The starting design is a nanobody that sits against an antibiotic biosynthesis monooxygenase from Pseudomonas, or possibly one domain of it. Structures and outcomes here are all computed from predicted interfaces, not measured. Numbering runs sequentially along each chain.

Target: MTIEQHLSCRARPGHEVATGTLLRRLAQVTRRAPGCLGCHLQAPSEATGAWRLTGLWISPEALWAASERPSPWLDELLREHCMTLRASTATLSRDARPAA

Starting nanobody: QVQLVESGGGLVQAGGSLRLSCAASGYDPDIDGIGWYRQAPGKERELVAGIIGSEDITYYADSVKGRFTISRDNAKNTVYLQMNSLKPEDTAVYYCAALSLVRRGLDYWGQGTQVTVSS

The predicted pose of the binder on its target:
Amino acid sequence: MTIEQHLSCRARPGHEVATGTLLRRLAQVTRRAPGCLGCHLQAPSEATGAWRLTGLWISPEALWAASERPSPWLDELLREHCMTLRASTATLSRDARPAA
Amino acid sequence: QVQLVESGGGLVQAGGSLRLSCAASGYDPDIDGIGWYRQAPGKERELVAGIIGSEDITYYADSVKGRFTISRDNAKNTVYLQMNSLKPEDTAVYYCAALSLVRRGLDYWGQGTQVTVSS
């Protein structure tokens, strides 16, 4: 059962570069985690005002295992750079993804 | 700040059933899930079942799949583990623990409840 994990982060004023740097490193580390099928980072647009990180996980077990380990990048983001940092999950059906 | 309290453990004969409860008191908006772990004497703690997010996404270890069911009652802030067809190898202290997708490695654990399955 494939799981989509979403993180949404609004940077504090003046912290946009530091936030982006940490989120790019988080995405890179996440792509290498066991069971991660991909991780995409979307920079803020004028409409959104928030960074969005989307991780795709092969199973709930893989997501759980990754979340048990401390993440110094998330800790620093939450403590120092983000006004908000929110997470959510959703299941993906097989029909929600193109076959090709 | 959250406190987790397990209950429902006890002694049961093989083939029997128990229902464990993990009651949460307090509030932490960063908690995204609750997991049940167990630790038998001389063994490492292992994740047995978990429940994540608003869709109640569940996970089960292969050793308990089909026998154990995790569920959540949000009105009571309680997560349950229904354990059926119990075997002597299920004997362990069972703990519930919180999971956070943003504060990874979150350290909210219950005190544990003993489950003993006799043959």

The target's helical W64 is surrounded by the binder's framework residues Y37 and L47, CDR2 residue I52 and CDR3 residue L99. Binder Y37 hydrogen-bonds to target W64 and E68. CDR2 also reaches the target's strand residue T91, while CDR3 spreads from the helix at S67 to the strand at L85 to A87. Every edit below is in the binder.

What happens with R to K at position 104, where CDR3's arginine rests against target S67, P70 and L74? Predicted affinity falls sharply. Lysine keeps those neighbors and adds target S71, so the contacts do not explain the drop.

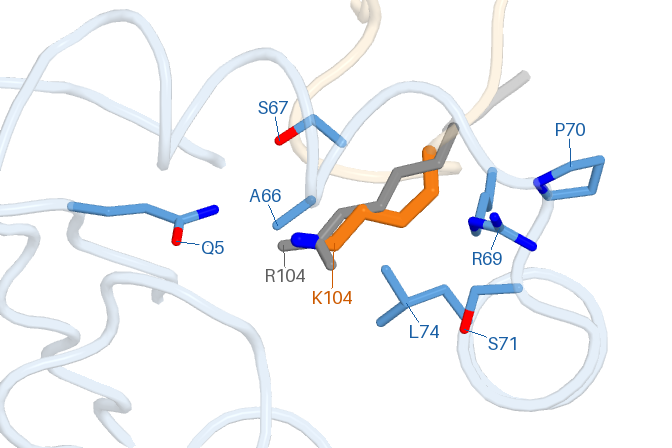
R to K at position 104 near target S67, P70, S71 and L74, with the old side chain gray, the new orange and the target blue. Only one of the repeated predictions is pictured each time, with dashes for its possible hydrogen bonds; the discussion ignores those that don't recur across predictions.

What about S to A at position 100, a CDR3 serine that only grazes target S67? There is a large fall in predicted affinity. Alanine makes no steady contact. Binder P29 and D32 reach the target strand, but V102 loses target L85 and A87, and binder Y37 loses its bond to W64. The serine hydroxyl may help shape the loop.

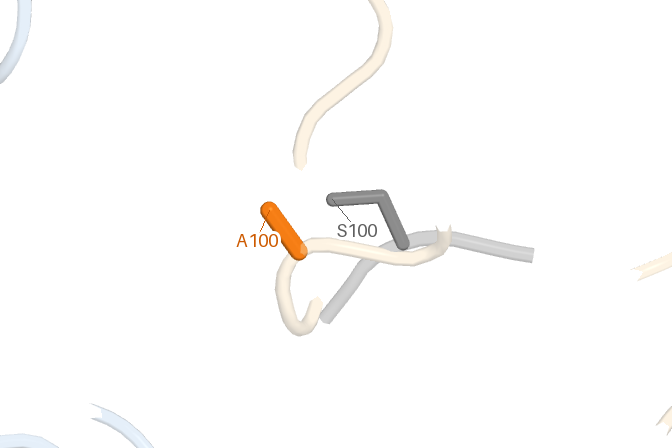
S to A at position 100, with no target residue close enough to draw.

Suppose I to T at position 52, which lies against target W64, is paired with S to G at position 100, beside target S67? Predicted affinity falls steeply. The mutant cannot be placed reliably on the target. A weaker hydrophobic contact or a looser CDR3 could be responsible.

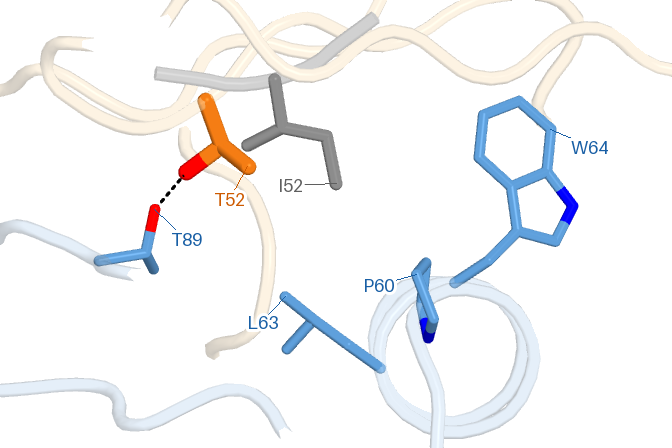
I to T at position 52 near target P60, L63, W64 and T89.

How does a mutant fare with D to M at position 32 and E to P at position 55? The CDR1 aspartate brushes target A87, and the CDR2 glutamate hydrogen-bonds to target T91, including its backbone. Predicted affinity falls a long way. Methionine finds no steady partner, proline just skims target T89, and binder L101 and V102 leave A87. The lost hydrogen bonds are a plausible cause, though the edits are not separated.

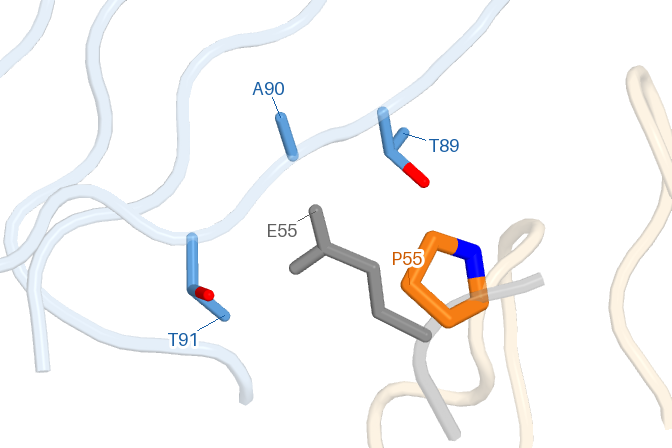
E to P at position 55 near target T89, A90 and T91.

What does L to T at position 99 do, where leucine lies against target W64 and S67? It brings a steep fall in predicted affinity. Threonine still touches W64 and gains a hydrogen bond to S67, but probably covers the tryptophan less well than leucine.

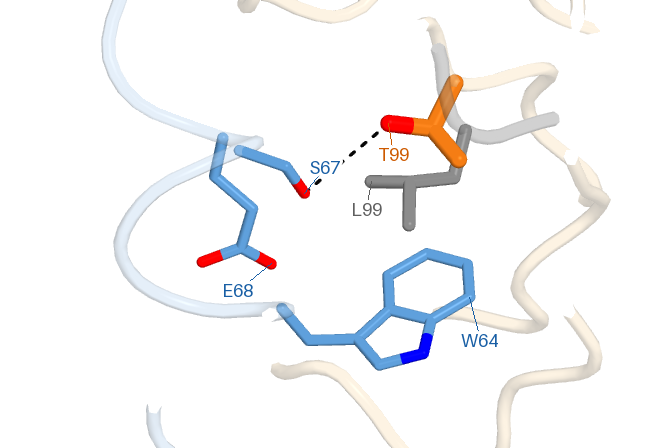
L to T at position 99 near target W64, S67 and E68.

And L to Y at position 99, at that same site, with Y to S at position 59, whose CDR2 ring touches target E61? Predicted affinity falls. Serine touches target P60 and E61 and bonds to the P60 backbone, while the new tyrosine keeps leucine's partners and bonds to S67. Other contacts form too, but binder G105 loses its backbone bond to S67. The larger ring may displace CDR3, though either edit could be responsible.

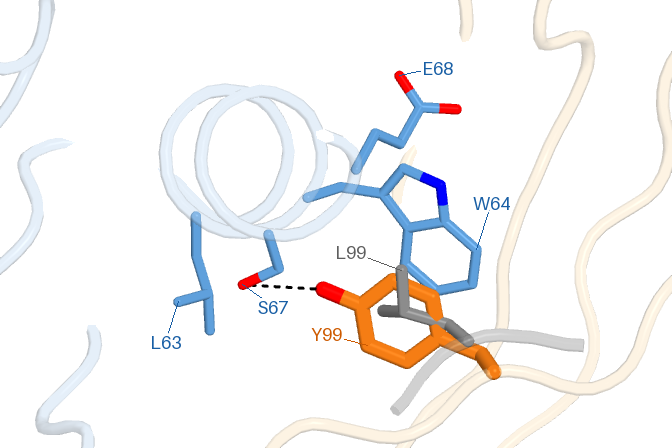
L to Y at position 99 near target L63, W64, S67 and E68.

How does S to N at position 100 compare, at the edge of target S67? Here predicted affinity falls. Asparagine barely reaches S67 either, and binder L101 loses target A87, suggesting that polarity alone does not reproduce serine's effect on the loop.

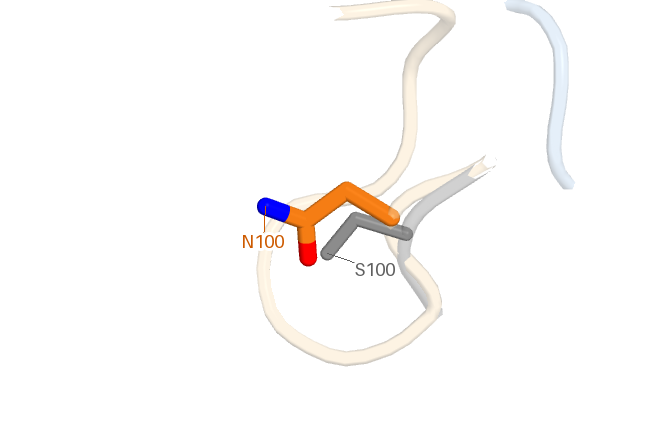
S to N at position 100, with no target residue within drawing range.

What follows from I to L at position 52 and I to V at position 57? In CDR2, the first isoleucine touches target W64, and the second target I3, P60 and T91. Predicted affinity rises, and this mutant becomes the best design so far. Leucine adds target L63, valine trades I3 for M1, and binder Y37 settles against E68. The reshaped side chains probably fit this largely nonpolar patch better. Neither can be credited alone, and both are carried forward.

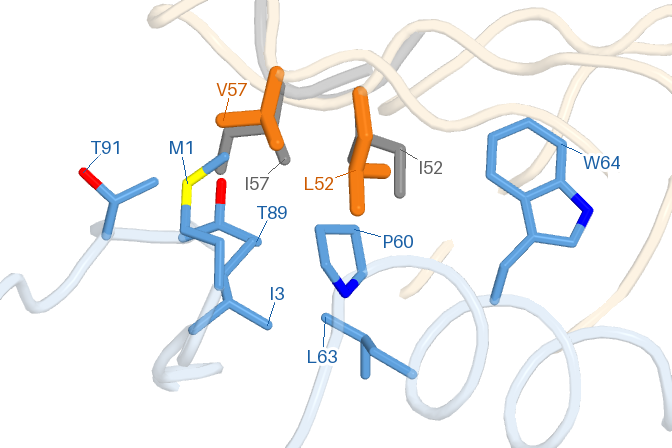
I to L at position 52 and I to V at position 57 near target M1, I3, P60, L63, W64 and T91.

What if Y to F at position 59, now against target P60, E61 and W64, accompanies S to G at position 100, still grazing S67? The fall in predicted affinity is large. Both positions keep their contacts and binder D32 gains bonds to target T89, but binder R104 leaves P70 and Y37 stops resting on E68. Glycine may loosen CDR3, although its effect is not isolated.

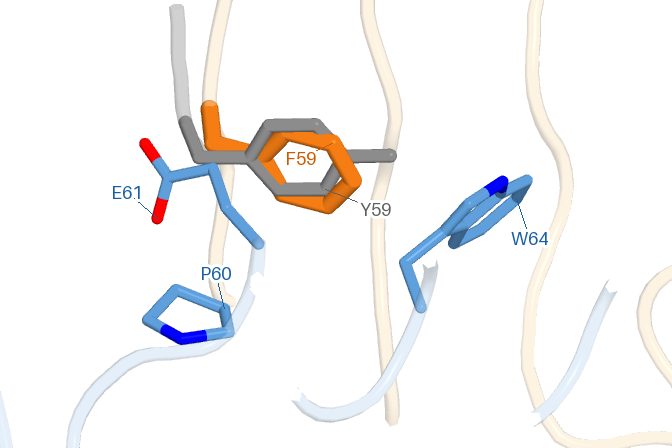
Y to F at position 59 near target P60, E61 and W64.

How do I to Y at position 51 and L to F at position 101 play out? The CDR2 isoleucine hardly reaches target W64, while the CDR3 leucine touches target L63 and A87. Predicted affinity falls markedly. Tyrosine adds no contact, and phenylalanine adds target S67 and T89, but binder E55 loses its bonds to T91. The extra bulk may move CDR2 off the strand.

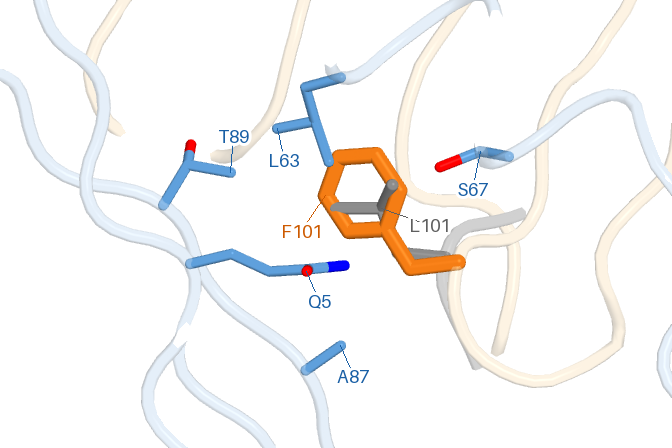
L to F at position 101 near target L63, S67, A87 and T89.

What comes of G to V at position 33 in CDR1 and G to I at position 50 in CDR2, where both glycines skim target W64? Predicted affinity falls heavily. Both new side chains press on W64, but binder L52 loses it and V57 loses target P60. They probably fill space that the tryptophan needs.

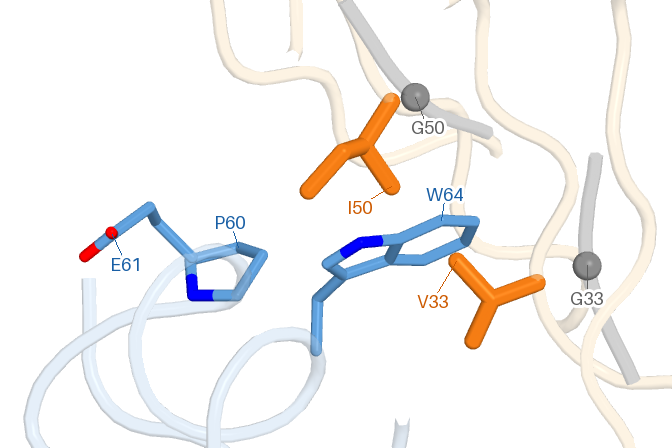
G to V at position 33 and G to I at position 50 near target P60, E61 and W64.

What about R to G at position 104, which now contacts target S67, P70, S71 and L74? Predicted affinity falls. Glycine only brushes this region, and binder Y37 stops resting on E68. Arginine's packing probably helps, but that cannot be the whole explanation, since lysine kept those contacts and suffered a larger drop.

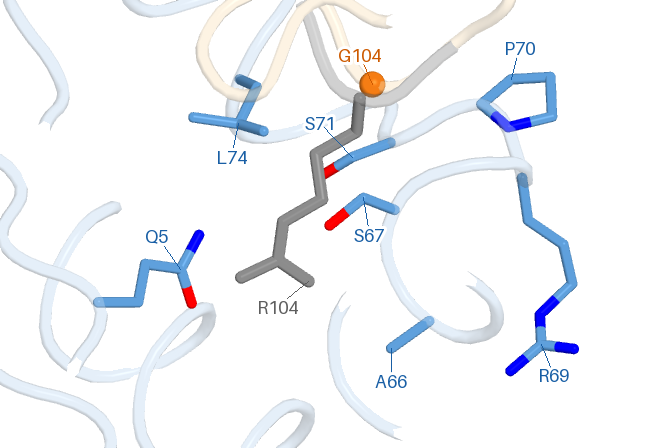
R to G at position 104 near target S67, R69, P70, S71 and L74.

How does E to Q at position 55 affect the design, given glutamate's bonds to target T91? The result is a fall in predicted affinity. Glutamine merely skims target T89 to T91, although binder Y59 gains a bond to E61. A charged carboxylate likely accepts hydrogen bonds here better than a neutral amide.

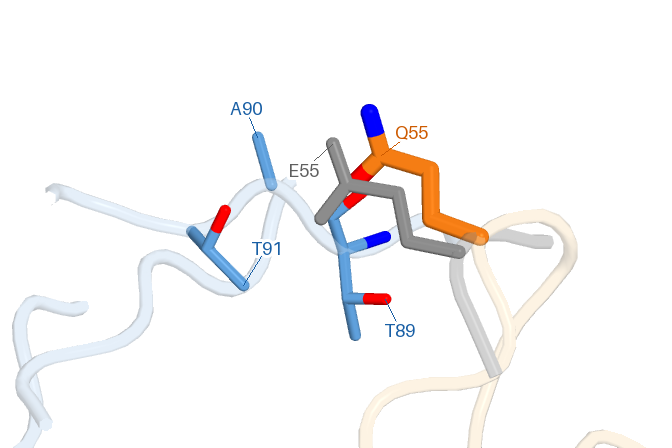
E to Q at position 55 near target T89, A90 and T91.

What happens with Y to N at position 59, where the ring meets target P60, E61 and W64? Predicted affinity rises, so the edit joins the best design so far. Asparagine keeps P60 and E61 but gives up W64, and binder L101 loses target L63. The contacts do not explain the gain, though a compact polar residue may suit the charged E61.

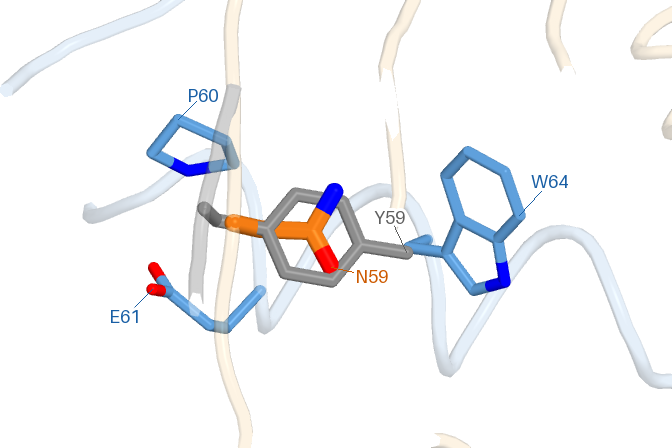
Y to N at position 59 near target P60, E61 and W64.

On this background, what does S to N at position 100 do, with serine still just reaching target S67? Predicted affinity falls sharply. Asparagine has no steady contact, binder L101 loses target A87, and R104 loses P70. Again the effect seems to travel through the loop.

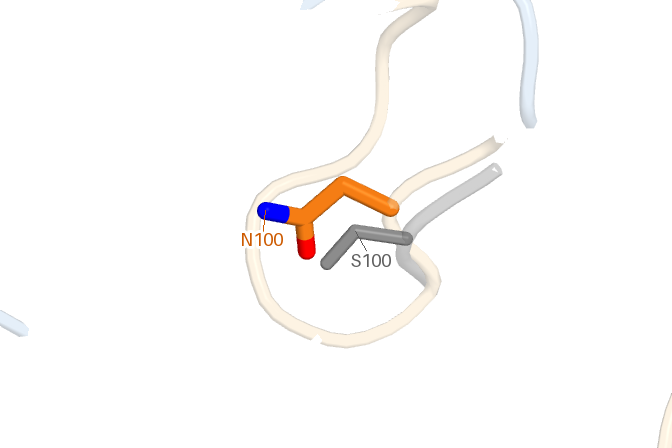
S to N at position 100, with no target residue near enough to show.

What results from D to N at position 32, which brushes target A87, and G to L at position 50, which skims target W64? Predicted affinity falls far. The binder shifts, leucine lands on target L37, and asparagine has no steady partner. Binder L52 loses L63, and N59 loses P60. Crowding at position 50 is a likely cause, though it is never tested alone.

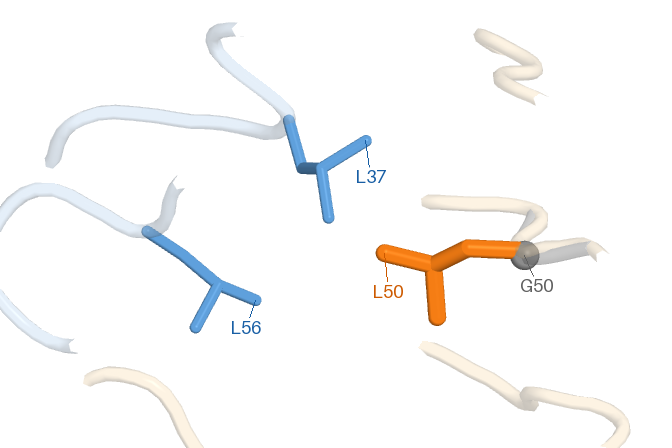
G to L at position 50 near target L37 and L56, with the old binder laid onto the new pose.

The best design overall carries I to L at position 52, I to V at position 57 and Y to N at position 59. Its predicted affinity is far above the start's, and its interface is confidently modelled.

Final nanobody: QVQLVESGGGLVQAGGSLRLSCAASGYDPDIDGIGWYRQAPGKERELVAGILGSEDVTNYADSVKGRFTISRDNAKNTVYLQMNSLKPEDTAVYYCAALSLVRRGLDYWGQGTQVTVSS

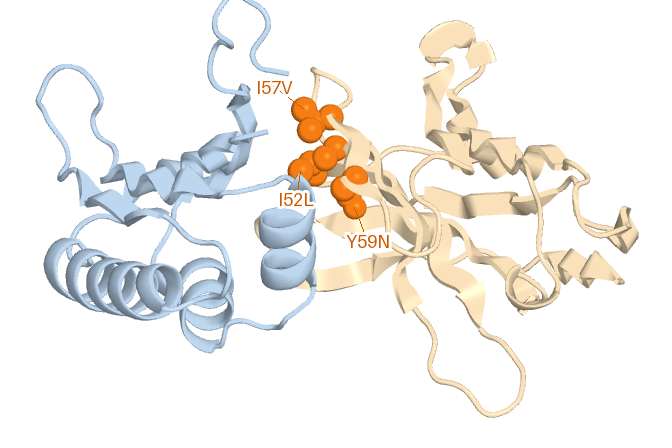
The final complex, with the target pale blue, the binder pale orange and the changed side chains as orange spheres.

For this target, the predictions favor surrounding W64 with binder Y37, L47, L52 and L99, while leaving room with glycines at 33 and 50. They favor small nonpolar V57 over target I3, P60 and T91, compact polar N59 beside E61, and acidic E55 bonding to T91. In CDR3 they favor nonpolar L101 and V102 on the target strand, arginine at 104 against P70 and L74, the G105 backbone bond to S67, and serine at 100 despite its scant contact. They disfavor replacing that serine, neutralizing E55, or adding bulk whose new contacts displace existing ones.